Interviewer: A tyrosine on one of the target's strands meets the binder with both its ring and its hydrogen bonding. The target is a Clostridium 23S rRNA (guanine(745)-N(1))-methyltransferase, possibly just one domain.

Target: MHDKSTINFDGVGIDISKEGIKIASKEYPDNIWCVGDLAKIPFMNKKVDVILNILSPSNYSEFNRIISDTGILIKVVPGSSYLKELRELFYDKTDKQEYSNEKVLRHFNNNFRMIDKQQILYTVQLDKEYLEQLIKMTPLSWSASKDKIQRAFNIGLENITVDFTIMCGKSIIEYSEK

Starting minibinder: RELELSENLVLRVERVGGNLELELERRDPSEPIRPFIPIDPSDARPFRSDDGSERLRITIDPTGTVVKVALVR

Computed backbone of the complex, before any changes:
Amino acid sequence: MHDKSTINFDGVGIDISKEGIKIASKEYPDNIWCVGDLAKIPFMNKKVDVILNILSPSNYSEFNRIISDTGILIKVVPGSSYLKELRELFYDKTDKQEYSNEKVLRHFNNNFRMIDKQQILYTVQLDKEYLEQLIKMTPLSWSASKDKIQRAFNIGLENITVDFTIMCGKSIIEYSEK
Amino acid sequence: RELELSENLVLRVERVGGNLELELERRDPSEPIRPFIPIDPSDARPFRSDDGSERLRITIDPTGTVVKVALVR
């Protein structure tokens, strides 16, 4: 039976699968570092030049511990228009139709000095298979009624909005001093 | 767009087809890129930059999934 919570810290790992983490961590002393489980990160203090936190929760205390004095945190989160077509379909005329990433931005700014923020906003046409995957993966579907989820599959939404906010920041304490 | 994050680290953010691409380039070859990336373990291939002039490219699909992590010249 695989231990899903164990991360081998001789190297780099991702929390989602123990097999990938075990293989990567054993073989790569000069590794690109990837960690999915935020409870404890085995990197020594101040050893990471860049943290790429992509559509994943942040452990800011650990990020600040492991990031070098000149290091950069790059965080990607959904923007307010991300998947708006699904949100409208699932939650039409309810408070849940609206979304904002303001809390995430505030938490980022409390922990890192933001040096850049970009928005990438576009629409894509998805085939039925990707739409089904997207619906299964998104938290938007967790509160939606069974009828509305089935309707999304039946009507076959052809276009969705992709909206990402990319935030870049430096350590508050060490940035300006060099 | 392209942003100089520090004296020798550049980030490019682009839409390529249906995907978002993030590209990091370290312009000082004495300082290789050593990023921390939470990516899908099924694609968790460790890689490293050991010559500093190489670029790290991350591709994110419309579902928000990192689908590619590559070292690029």

Designer: That is target Tyr122, beside a largely hydrophobic sheet. All structures and binding outcomes here come from computation, with nothing measured.

Interviewer: What do the binder loop swaps P38Y+G64V do?

Designer: They give a poorer predicted binder. Pro38 rests on target Leu52 and Asn53; tyrosine reaches Gly36, Leu38 and Ser56 instead. Val64 adds packing on target Leu55, Tyr82 and Phe164, but the binder shifts and Val66 leaves target Ile54. The added bulk may displace existing contacts.

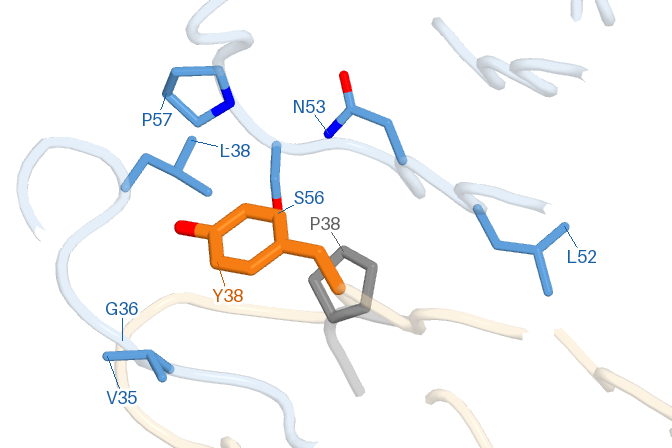
P38Y near target Leu52, Asn53 and Ser56, with the old side chain gray, the new orange and target residues blue. Throughout, dashed lines are the polar contacts of just the one model drawn; the description keeps to bonds found in a majority of the models.

Interviewer: And E7L+L22T+L24Y+P46M?

Designer: That variant comes out far behind in the prediction, with no reliable placement. Of these binder positions, only Leu24, on strand three, packs firmly, against target Val50, Leu52 and Ile74. Tyrosine may be too large and polar there, though the swap isn't isolated.

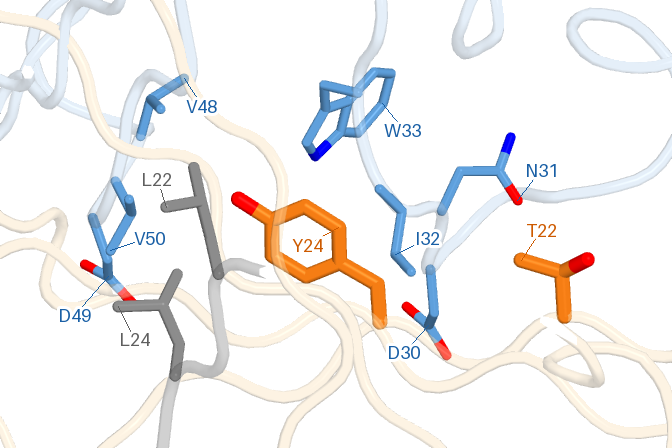
L24Y and L22T, overlaid on the earlier pose, near target Trp33, Val48 and Val50.

Interviewer: What about lysines on strands two and six, R15K+I58K?

Designer: The modelled interaction gets weaker. Lys15 still touches target Tyr122 but loses arginine's hydrogen bond to the Thr123 backbone. Lys58 gives up isoleucine's packing on target Leu52 and Ile54, a greasy surface that probably disfavors charge.

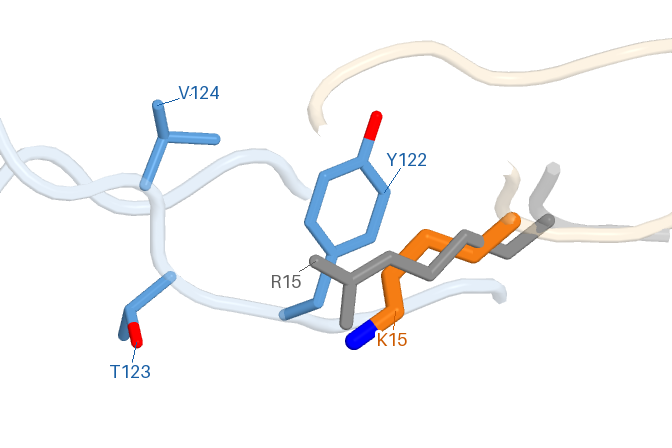
R15K beside target Tyr122 and Thr123.

Interviewer: How does R15P+P38I fare?

Designer: It is predicted to be neutral. Pro15 packs on target Ile120 and Tyr122, while Ile38 makes backbone bonds to target Trp33 and Val35. The Thr123 bond disappears again, so it seems dispensable, or compensated here.

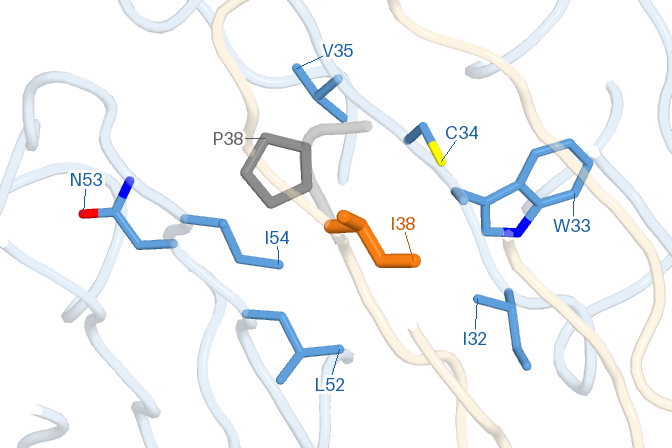
P38I among target Trp33, Val35 and Leu52.

Interviewer: And L20E+L22F, on strand three?

Designer: It is far inferior by the score, and no dependable complex emerges. Binder Leu20 lies on target Ile120 and Phe164, with its backbone bonded to Tyr122. Burying glutamate there is probably costly, and Phe22 may add crowding.

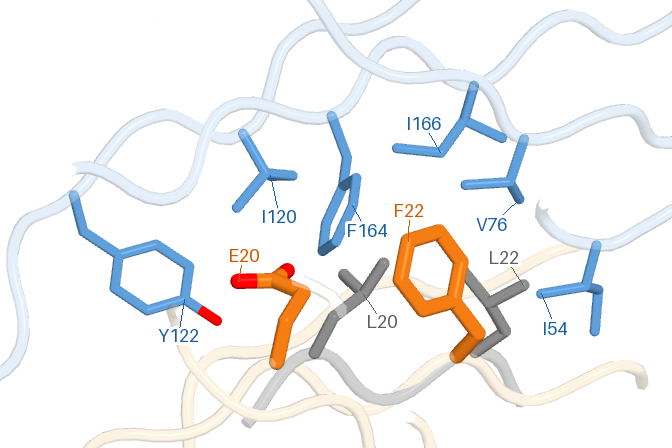
L20E and L22F, superimposed on the earlier pose, near target Ile120, Phe164 and Ile166.

Interviewer: Where does L3K+S6Y+L24V+R34F land?

Designer: Behind the starting design in the prediction. Lys3 stays against target Asp116, Tyr6 gains Thr70 and Lys170, and Phe34 merely grazes Val50. Binder Val24 loses most of leucine's packing, suggesting it is too short.

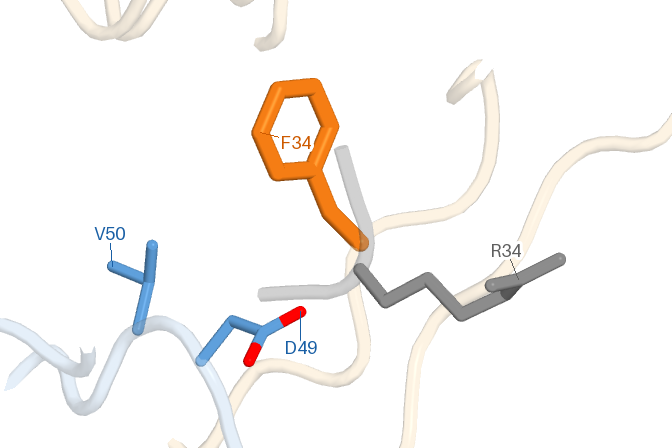
R34F near target Asp49 and Val50.

Interviewer: What happens with L5W+N19V+A44I+F47Y?

Designer: It is a poorer predicted binder. On strand one, Trp5 keeps target Ile72 but trades Cys168 for Ile115. Tyr47 loses phenylalanine's backbone pairing with target Ile32, and binder Leu20 loses its Tyr122 bond. Val19 and Ile44 contribute little contact.

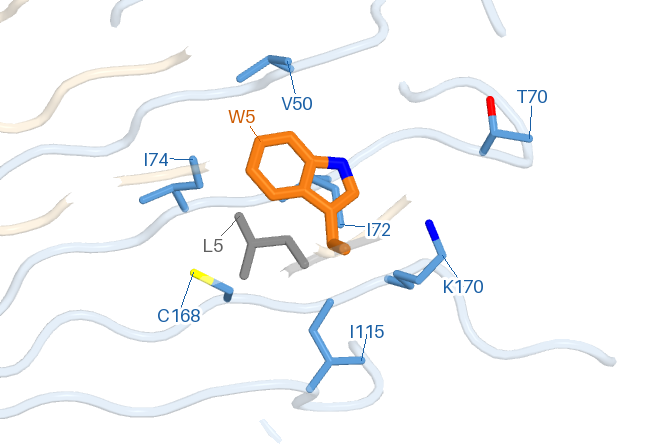
L5W among target Ile72, Ile115 and Cys168.

Interviewer: And I37L+P46G?

Designer: The prediction is essentially level. Loop residue Ile37 sits on target Leu52, whereas leucine only brushes Asp10 in a shifted pose. Gly46 loses proline's faint contacts. Neither original side chain looks essential.

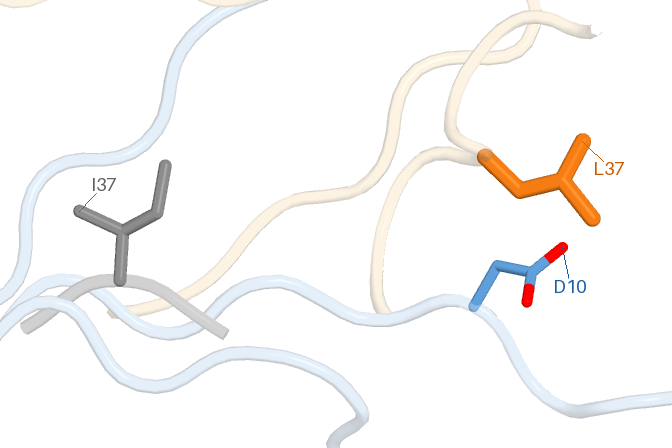
I37L near target Asp10, with the old binder overlaid on the new pose.

Interviewer: What about I37Y+P38N in that loop?

Designer: The modelled interaction holds about steady. Both positions leave target Leu52; Tyr37 finds target Phe43, and Asn38 has no stable partner. This loop appears tolerant.

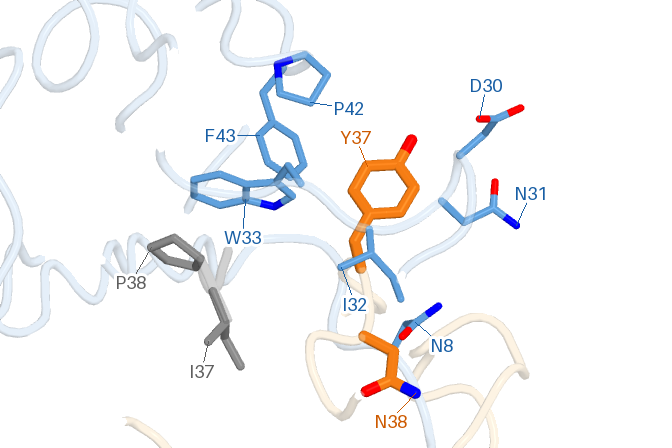
I37Y and P38N near target Trp33 and Phe43, with the old binder placed on the new pose.

Interviewer: How does R1Y+P32H+F36D+R48M do?

Designer: It falls far behind in the prediction. Binder Phe36, on strand four, packs on target Cys34, Val35 and Ile51 and pairs its backbone with Val50 and Leu52. Aspartate, charged and a poor strand former, keeps none of this, making it the likeliest cause. His32 is disengaged, while Tyr1 bonds to target Asp116 and Met48 touches Ile32.

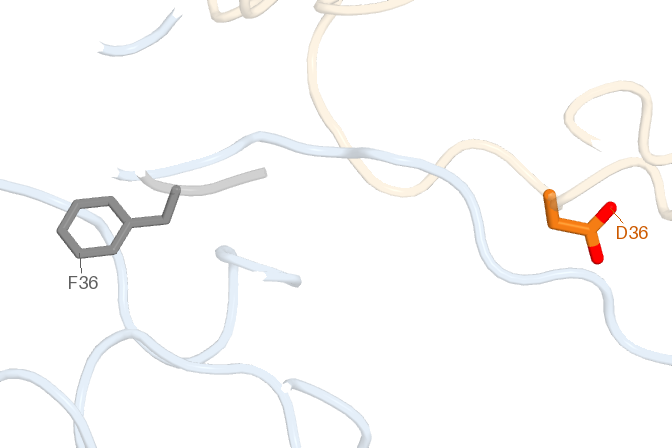
F36D, with the old binder overlaid on the new pose and no target residue close enough to draw.

Interviewer: And L5W+R15Y+P62T+T63V?

Designer: The modelled interaction gets much weaker. Trp5 bonds to target Asp116, loop residue Thr62 bonds to target Tyr130, and Tyr15 keeps only Tyr122. Val63 retains packing but loses the backbone bond to target Tyr82. Binder Val13 and Leu20 lose target Gln118 and Ile120 respectively, so the shift may outweigh the new bonds.

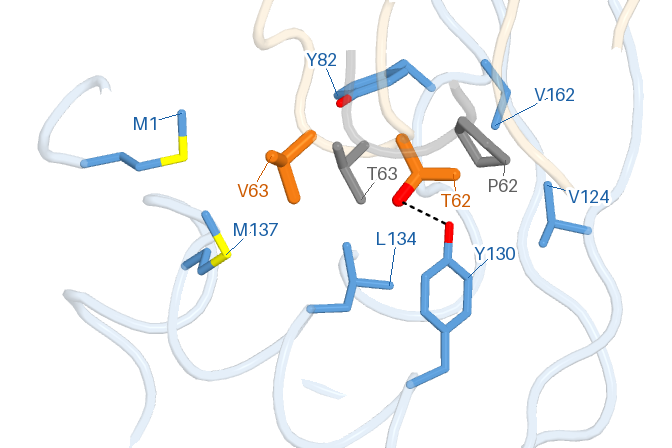
P62T and T63V near target Tyr82, Tyr130 and Met137.

Interviewer: What of L5Q+R15Y+F36Y+P62L?

Designer: It is a much poorer predicted binder. Polar Gln5 leaves target Ile72 and Cys168. Tyr36 loses the strand pairing and moves to target Ile41, Phe43 and Val48. Tyr15 again lacks the Thr123 bond, while Leu62 reaches target Tyr130 and Leu134. Losing both hydrophobic anchors, Leu5 and Phe36, plausibly matters most.

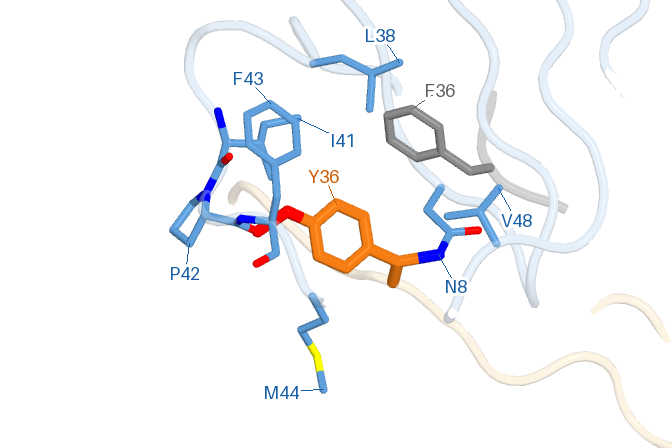
F36Y near target Ile41, Phe43 and Val48, with the old binder superimposed on the new pose.

Interviewer: And L11F+P32L+I39E+A44I?

Designer: These swaps are predicted to be neutral. On strand two, Phe11 extends from target Ile74 to Ile166 and Cys168. Glu39 touches target Pro42, Ile44 meets Trp33 through Val35, and Leu32 stays free. Binder Ile58 and Val66 lose packing, perhaps cancelling the gains.

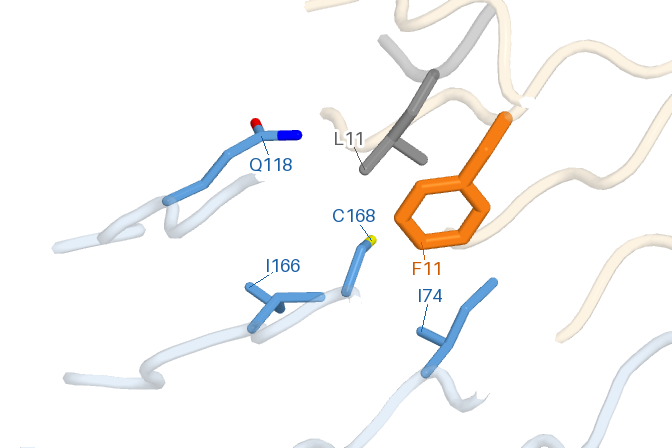
L11F against target Ile74, Ile166 and Cys168.

Interviewer: What about R34N+P35I, on strand four?

Designer: It comes out ahead in the prediction and becomes the current lead. Both original residues barely reach the target. Asn34 now bonds to the target's Lys47 backbone and pairs with Asp49 and Val50, while Ile35 packs on Trp33, Val50 and Leu52. Replacing proline, which lacks a backbone NH, with strand-friendly isoleucine plausibly extends the pairing, though neither swap is tested alone.

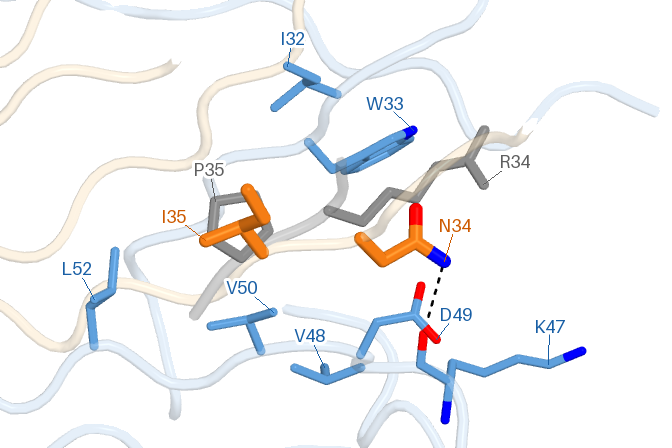
R34N and P35I along target Lys47, Asp49 and Val50, with the old binder overlaid on the new pose.

Interviewer: On that lead, what does L5F+P62R do?

Designer: It is predicted to be deleterious, so the current lead stays. Phe5 adds target Ile74 and Ile115. Arg62 bonds to target Tyr130 through its backbone but loses proline's Tyr82 bond and packing on Val124 and Val162. That hydrophobic niche may prefer a compact residue.

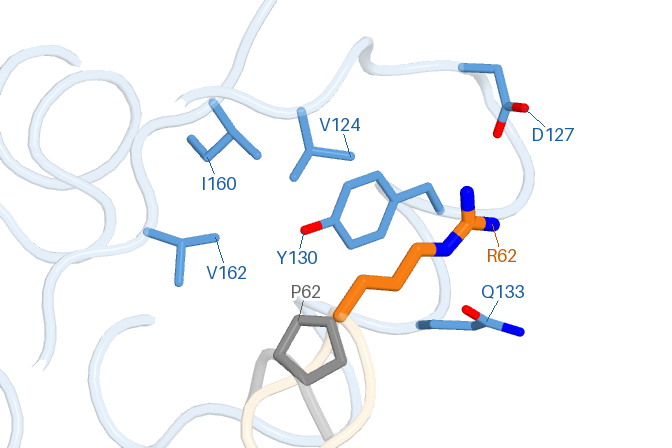
P62R near target Val124, Tyr130 and Val162.

Interviewer: And R1P+P46Y+F47T+I58V?

Designer: It is superior by the score and replaces the current lead. On strand five, Tyr46 gains packing on target Glu19 and Ile21, where proline only grazed Cys34. Yet Pro1 loses a salt bridge to target Asp116, Thr47 leaves Phe9, and Val58 loosens from Leu52 and Ile54. The tyrosine may drive the gain, but the contacts cannot settle that.

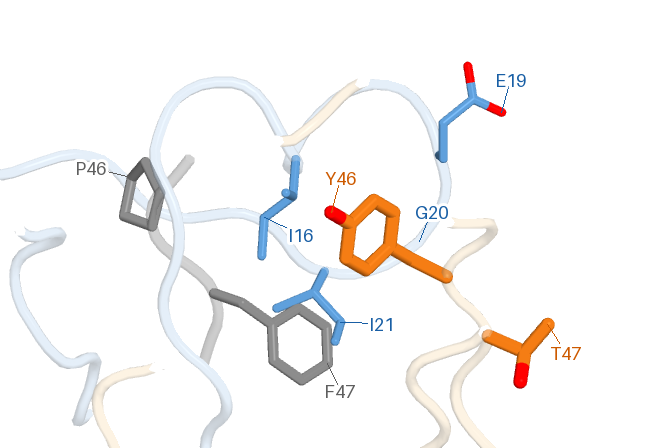
F47T and P46Y near target Glu19 and Ile21, with the old binder placed on the new pose.

Interviewer: Which design is best overall?

Designer: The one carrying R34N+P35I and R1P+P46Y+F47T+I58V. It is a far better predicted binder than the start, with a confidently modelled interface.

Final sequence: PELELSENLVLRVERVGGNLELELERRDPSEPINIFIPIDPSDARYTRSDDGSERLRVTIDPTGTVVKVALVR

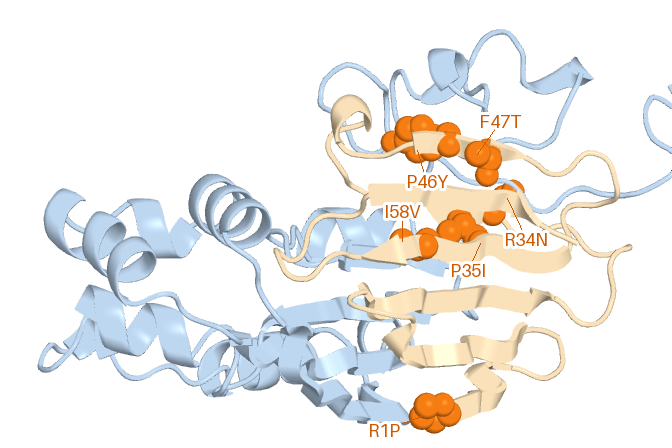
The final complex, with the target pale blue, the binder pale orange and changed side chains as orange spheres.

Interviewer: What does this target want?

Designer: The predictions favor a binder strand paired with target Asp49, Val50 and Leu52, supplied by Asn34, Ile35 and Phe36. They favor leucines at binder positions 5, 20 and 24 over the hydrophobic sheet, and backbone bonds to target Tyr122. Binder Pro62 and Thr63 hold target Tyr82, and an aromatic at 46 may help by reaching target Ile21. Binder positions 37 and 38 are more forgiving.

The predictions discourage charge at binder positions 20, 36, 58 and 62, resizing Leu24, and bulk that displaces existing packing. Because the swaps come in groups, each single-position preference remains an inference.